Nanobody variants against a bacterial phage-related protein

A glutamate on a strand near the C-terminus marks this site on the target, a bacterial phage-related protein. Both CDR1 and CDR2 of the starting nanobody reach it.

Target sequence: MKREVWHMIILSIQEYDGLSEFELFLNKVSGKLAASICKKFHAYTELNDIYSCNSLKILKPKIWGYKGTIYKLRVDCGKESARVLFVKMANDNIVLLHGFVKKTRKTPSKDAKIAMANLERLKNNVEVTELPLTKYSF

Starting nanobody sequence: EVQLLESGGGEVQPGGSLRLSCAASGFTFDTHAMHWYRQAPGKQREWVSTITISGSAYYAESVKGRFTISRDNAKNTLYLQMSSLRAEDTAVYYCARILGYNEDKIVWGQGTLVTVKP

Here is the predicted structure of the unmutated complex.
């Protein structure tokens, strides 16, 4: 951890006043899967550390042709499995870029392209908002 | 346009109390975590406290147990209740909101001075 003690906040891209792009995904999946995703991120905010997780991988920049580090988090809930693509801010907050339900072993090209486009939007100062983790955890 | 305006600063004796307020406008207040920072003379701005949209509160170790962050979403107002004040709490206090991904997109208020005098 860095010298300033930050508490990790989970953020997403603001599409409309207060509404986030990632919330649209959460509304499209089963309630159990949405809760599992939000509970997992809530646990990371309590630990103030996401990077020790065995379920974390990187969308490889050389393979996909982008600059940066997009993380891919696996979330399982019974028979369902989701992937959440996100980036780390310099102040250790996290911005969720995209979520998808896993149907194949490889990251689908469409989903990787959405995440990369959203990273570019972030670099161009699109606004972010806090993801309401407790709304979906219960 | 996002605007944050702090108030409630002043001079206080050691062991005293103050309540800071931050009036927010230009955004949907209840969808953002809100933060307090402070900057003592000659020092870097440091994080003091954070309150999430669900009302969970977090504190820097130096103020834990003495400061209480709260929010009133109906009034678009952030608060910092400070008690057991010490000389080292003397600083300009800022409320803040993260606007975007880049570090330079933190929006700051104008600040309010707290002076703890002997």
């Amino acid at each position: 951890m860095k010298r300033e003690v930050w508490h990790m906040i989970i953020l997403s891209i603001q599409e409309y006043d207060g509404l986030s792009e990632f919330e649209l995904f959460l509304n499209k999946v089963s309630g159990k899967l949405a809760a599992s995703i939000c509970k997992k991120f809530h646990a990371y905010t309590e630990l103030n550390d996401i990077y020790s997780c065995n379920s974390l991988k990187i969308l490889k920049p050389k393979i996909w042709g982008y600059k940066g580090t997009i993380y891919k988090l696996r979330v399982d809930c019974g028979k369902e499995s989701a992937r959440v693509l996100f980036v780390k801010m310099a102040n250790d907050n996290i911005v969720l870029l995209h979520g998808f339900v896993k149907k194949t072993r490889k990251t689908p090209s469409k989903d990787a392209k959405i995440a990369m486009a959203n990273l570019e939007r972030l670099k161009n100062n699109v606004e972010v908002t806090e993801l309401p983790l407790t709304k979906y955890s219960f | 346009e996002v605007q944050l305006l702090e108030s409630g600063g002043g001079e206080v004796q050691p062991g005293g109390s103050l309540r800071l307020s931050c009036a927010a406008s230009g955004f949907t207040f209840d969808t953002h975590a809100m933060h307090w920072y402070r900057q003592a003379p000659g020092k870097q701005r440091e994080w003091v406290s954070t309150i999430t949209i669900s009302g969970s509160a977090y504190y820097a170790e130096s103020v834990k147990g003495r400061f209480t962050i709260s929010r009133d979403n109906a009034k678009n107002t952030l608060y910092l209740q400070m008690s057991s004040l010490r000389a080292e709490d003397t600083a300009v206090y800022y409320c803040a909101r993260i606007l975007g991904y880049n570090e330079d997109k933190i929006v700051w208020g104008q600040g309010t001075l707290v002076t703890v005098k002997p």

That glutamate is target E130. Numbering runs sequentially along each chain, with no antibody scheme. Every interface here is a computed model, and every effect on binding is predicted from those models rather than measured.

The first design makes the change H35→Y in CDR1, where the histidine only grazes target I9. The predicted effect is negative. The tyrosine hydrogen-bonds to target N93 and some packing appears elsewhere, but binder T31 and A33 lose their backbone hydrogen bonds to target T129 and E130, and binder H32 leaves T129. The larger ring probably pushes CDR1 out of position.

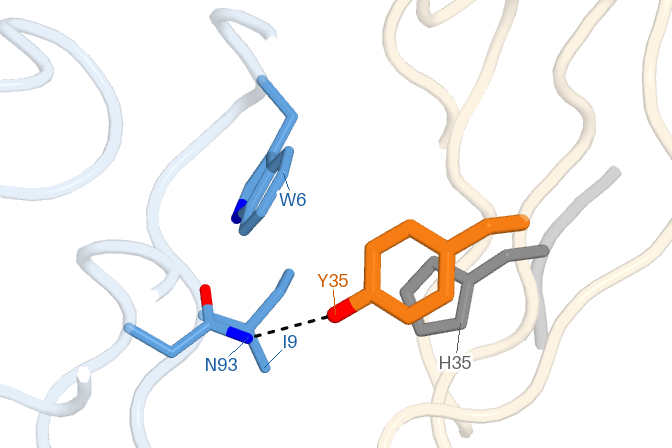
H35→Y near target W6, I9 and N93, with the old side chain in gray, the new one in orange and target residues in blue. Throughout, dashed lines are the polar contacts of just the one model drawn; the text follows the consensus of the predictions, so the two can differ.

Again from the starting sequence, E103→I replaces a CDR3 glutamate that rests against target A90. Predicted binding is reduced. The complex has no reliable modelled arrangement, so contacts cannot explain the loss.

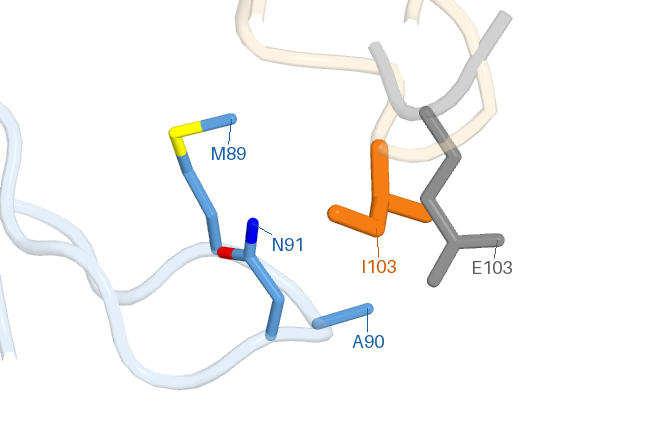
E103→I beside target M89, A90 and N91.

A33→R alters a CDR1 alanine whose methyl group sits on target I9 and whose backbone bonds to target E130. The result is a large predicted loss. The nanobody finds no convincing placement, possibly because a long, charged side chain cannot fit so close to I9.

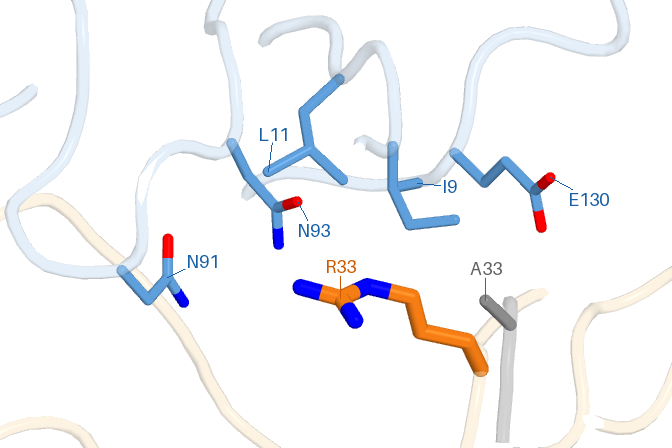
A33→R with target I9, L11, N91, N93 and E130.

In CDR3, L99→F replaces a leucine that lies against target E127 and pairs its backbone with that of target V128. The change is predicted to be harmful. The phenylalanine only skims target V126, E127 and V128, and binder T31 loses its backbone bond to target T129. New packing elsewhere apparently fails to make up for the looser hold on this strand.

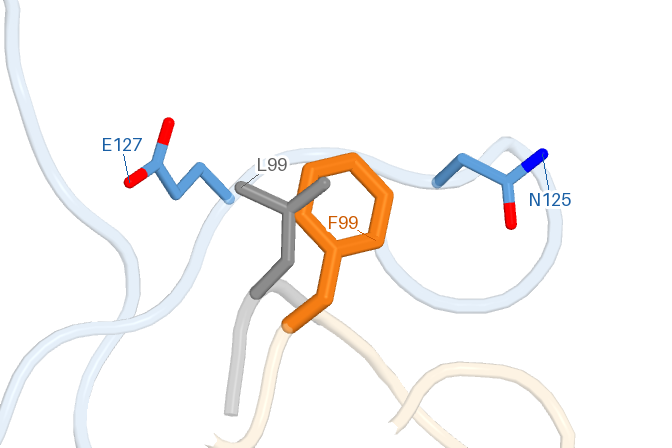
L99→F near target N125 and E127.

A33→V puts a branched side chain in place of the alanine that meets target I9 and E130. Predicted binding is sharply reduced, and no dependable complex emerges. Valine is chemically suited to an isoleucine neighbour, so its size is the likelier problem.

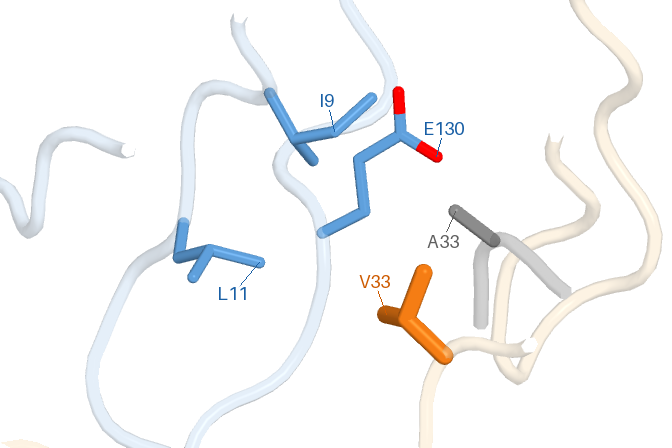
A33→V with target I9, L11 and E130.

A33→S adds a hydroxyl to the same alanine, at its contact with target I9. The predicted effect is strongly negative, and the binding geometry is uncertain. Even this small addition may crowd the spot, or bury a polar group without a partner.

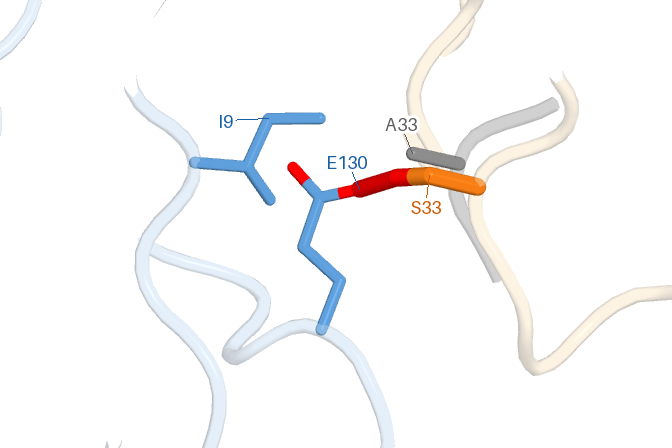
A33→S beside target I9 and E130.

E103→L returns to the CDR3 glutamate next to target A90. This is a predicted loss, with no trustworthy structure to inspect. Since isoleucine and leucine fare alike, the position may prefer a charged or polar side chain, even beside a nonpolar residue.

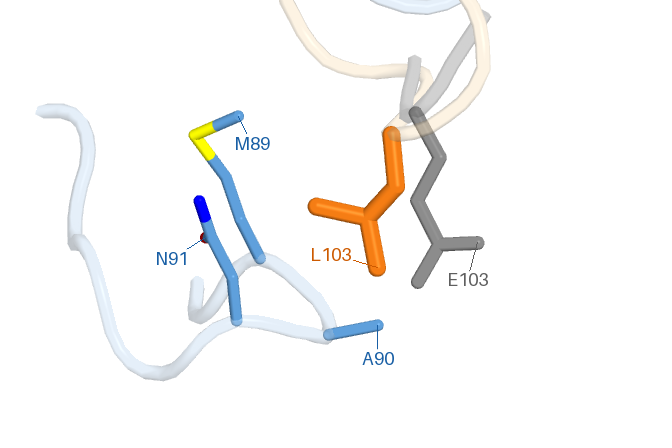
E103→L with target M89, A90 and N91.

T31→R changes a CDR1 threonine that holds target T129 through a backbone hydrogen bond. Predicted binding is improved. The arginine hydrogen-bonds to target Q14 and the backbone of G18, lies along T129, and pairs its own backbone with that of E130. Its length and hydrogen-bond donors seem to let it bridge the strand and a nearby target loop. Binder Y101 also gains target K123, while binder Y37 leaves target W6 and binder L99 releases target E127 and V128. This design becomes the running best.

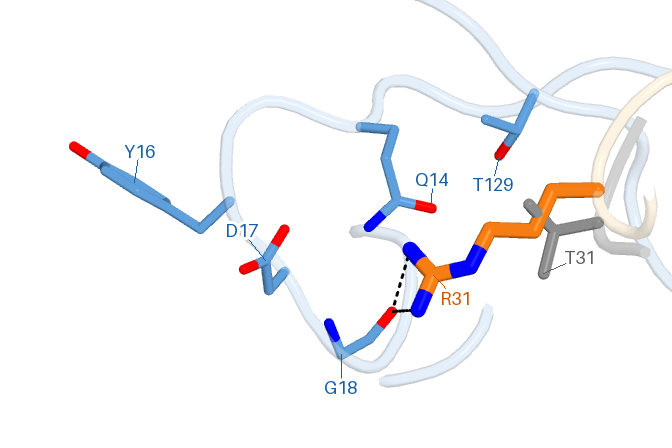
T31→R among target Q14, Y16, D17, G18 and T129.

On that background, R31→S shortens the arginine that links target Q14 and G18 with T129 and E130. A large predicted loss follows, and the model settles on no clear binding mode. Serine is presumably too short to reach the loop.

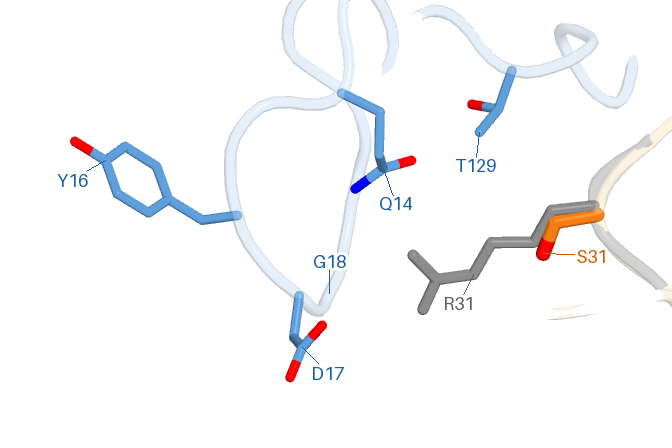
R31→S, laid onto the earlier design's pose, near target Q14, G18 and T129.

Y101→D replaces the CDR3 tyrosine nestled against target V87, M89, L122 and K123. It is predicted to be very harmful. The new interface cannot be placed with confidence, but a small, charged side chain is likely a poor substitute for a ring covering this mostly hydrophobic patch between strand and helix.

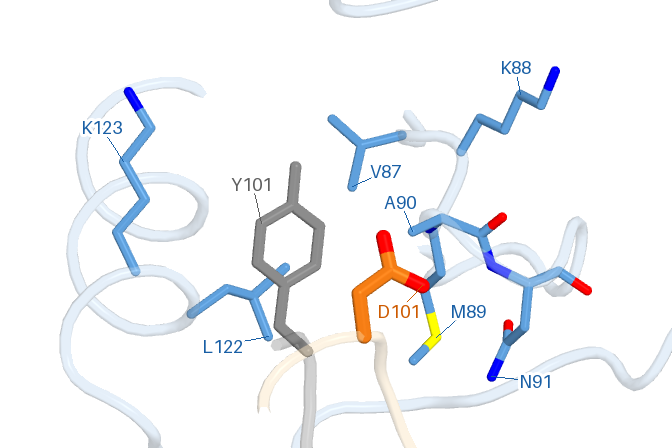
Y101→D, overlaid on the earlier design's pose, with target V87, M89, L122 and K123.

H32→S removes a CDR1 ring that leans on target T129. Predicted binding is reduced. The serine merely brushes target E130, and hydrogen bonds from binder A33 to E130 and from binder N102 to target N125 disappear, although binder R97 gains one to the backbone of target V128. The histidine may help seat CDR1 against the strand.

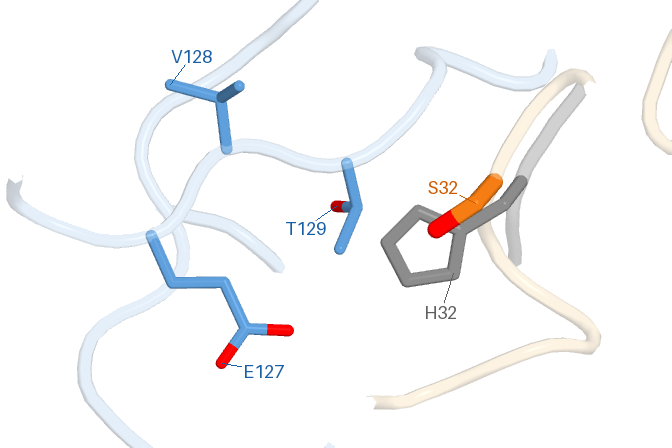
H32→S beside target E127, V128 and T129.

I106→Y changes a CDR3 isoleucine that has no lasting contact with the target. The predicted effect is positive. The tyrosine makes only glancing contact with target N91 and N93, while binder N102 now packs against target K123 and binder D104 against target A90. The benefit may be indirect, through the way CDR3 sits. Y106 joins R31 in the running best.

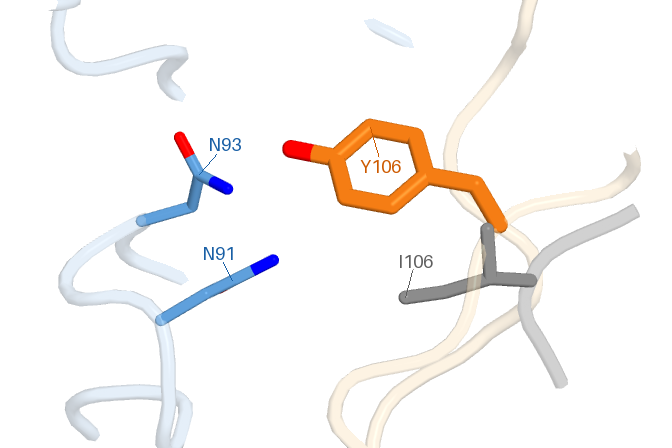
I106→Y near target N91 and N93.

L99→K replaces the CDR3 leucine, which in the running best no longer touches the target consistently. The change is predicted to be helpful. The lysine has no regular partner either, but binder Y37 returns to target W6, and binder K105 takes over from D104 against target A90. These contacts do not clearly explain the gain. A flexible, polar side chain may suit this position better than leucine or phenylalanine, though phenylalanine was tried on a different background. K99 is carried forward with R31 and Y106.

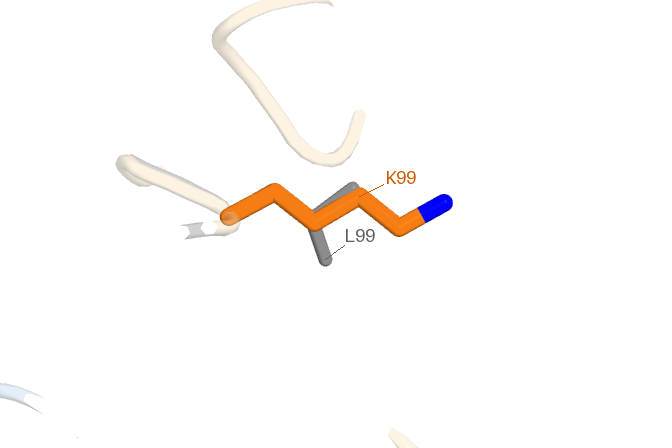
L99→K, with no target residue close enough to be drawn.

A33→L enlarges the CDR1 alanine, which still sits on target I9 and bonds to target E130. Predicted binding falls steeply, and no reliable placement is found. Taken with arginine, valine and serine, this suggests room for little more than a methyl group.

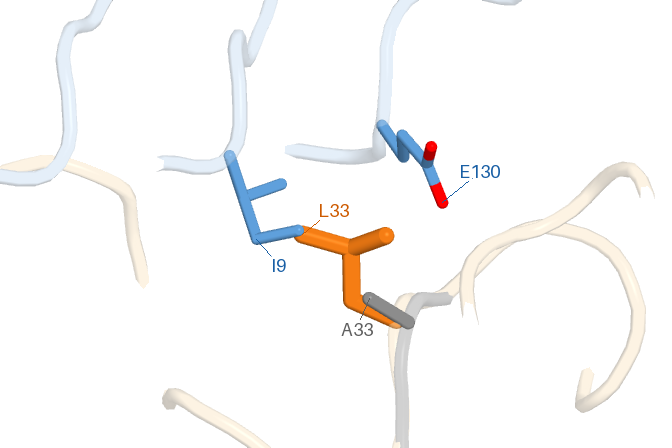
A33→L, laid onto the earlier design's pose, beside target I9 and E130.

In CDR2, I53→L moves the branch point of a residue that packs against target E130 and P132 and bonds to E130 through its backbone. The predicted effect is strongly negative. Leucine keeps those contacts, and only the packing of binder Y37 against target W6 is lost. That hardly accounts for the size of the effect, so the exact shape of isoleucine may matter.

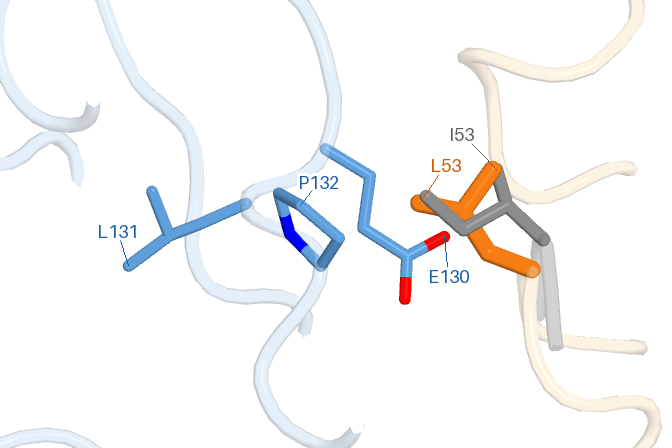
I53→L with target E130, L131 and P132.

R31→D reverses the charge of the CDR1 arginine that engages target Q14, G18, T129 and E130. The outcome is a large predicted loss. Aspartate makes backbone bonds to T129 and E130 but does not reach Q14 or G18. Binder H32 loses a hydrogen bond to target E127 and binder K105 leaves target A90, while binder K99 picks up target E127 and V128. Because the backbone pairing with E130 survives, the value of arginine probably lies in its side chain.

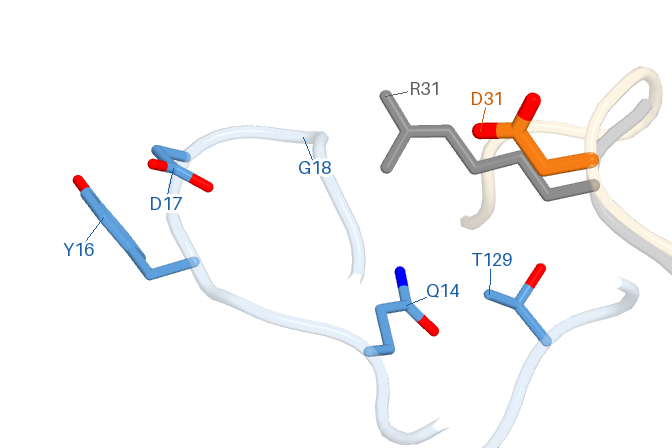
R31→D among target Q14, Y16, D17, G18 and T129.

The best design overall combines T31→R, L99→K and I106→Y. Its predicted binding is greatly improved over the start, and its interface is modelled with confidence.

Final nanobody sequence: EVQLLESGGGEVQPGGSLRLSCAASGFTFDRHAMHWYRQAPGKQREWVSTITISGSAYYAESVKGRFTISRDNAKNTLYLQMSSLRAEDTAVYYCARIKGYNEDKYVWGQGTLVTVKP

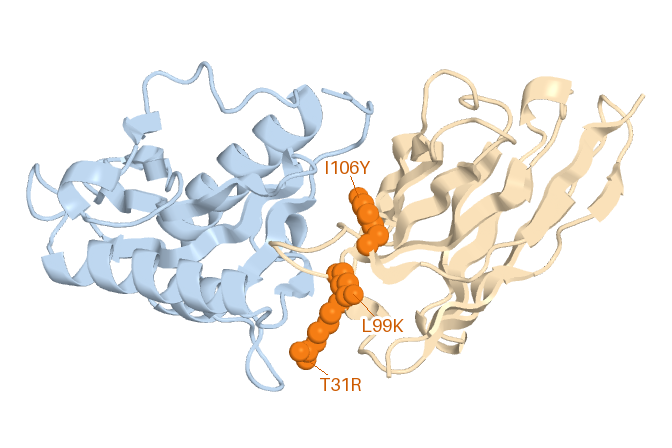
The whole final complex, with the target in pale blue, the binder in pale orange and the side chains that differ from the start as orange spheres.

The predictions favor a binder that lies closely along the target from E127 to P132. In CDR1, that means arginine at 31 to reach target Q14 and G18, histidine at 32 against target T129, and alanine at 33 over target I9. In CDR2 they favor isoleucine at 53 against target E130 and P132. In CDR3, tyrosine at 101 covers the hydrophobic patch around target V87, M89 and L122, and R97, which no design varies, forms a salt bridge with target E127. At the margins, lysine at binder position 99, glutamate at 103 and tyrosine at 106 are preferred, for less certain reasons.

On the binder, the predictions weigh most heavily against anything larger than alanine at 33, serine or aspartate at 31, leucine at 53 and aspartate at 101. They also disfavor serine at 32, tyrosine at 35, phenylalanine at 99 and branched hydrophobic side chains at 103.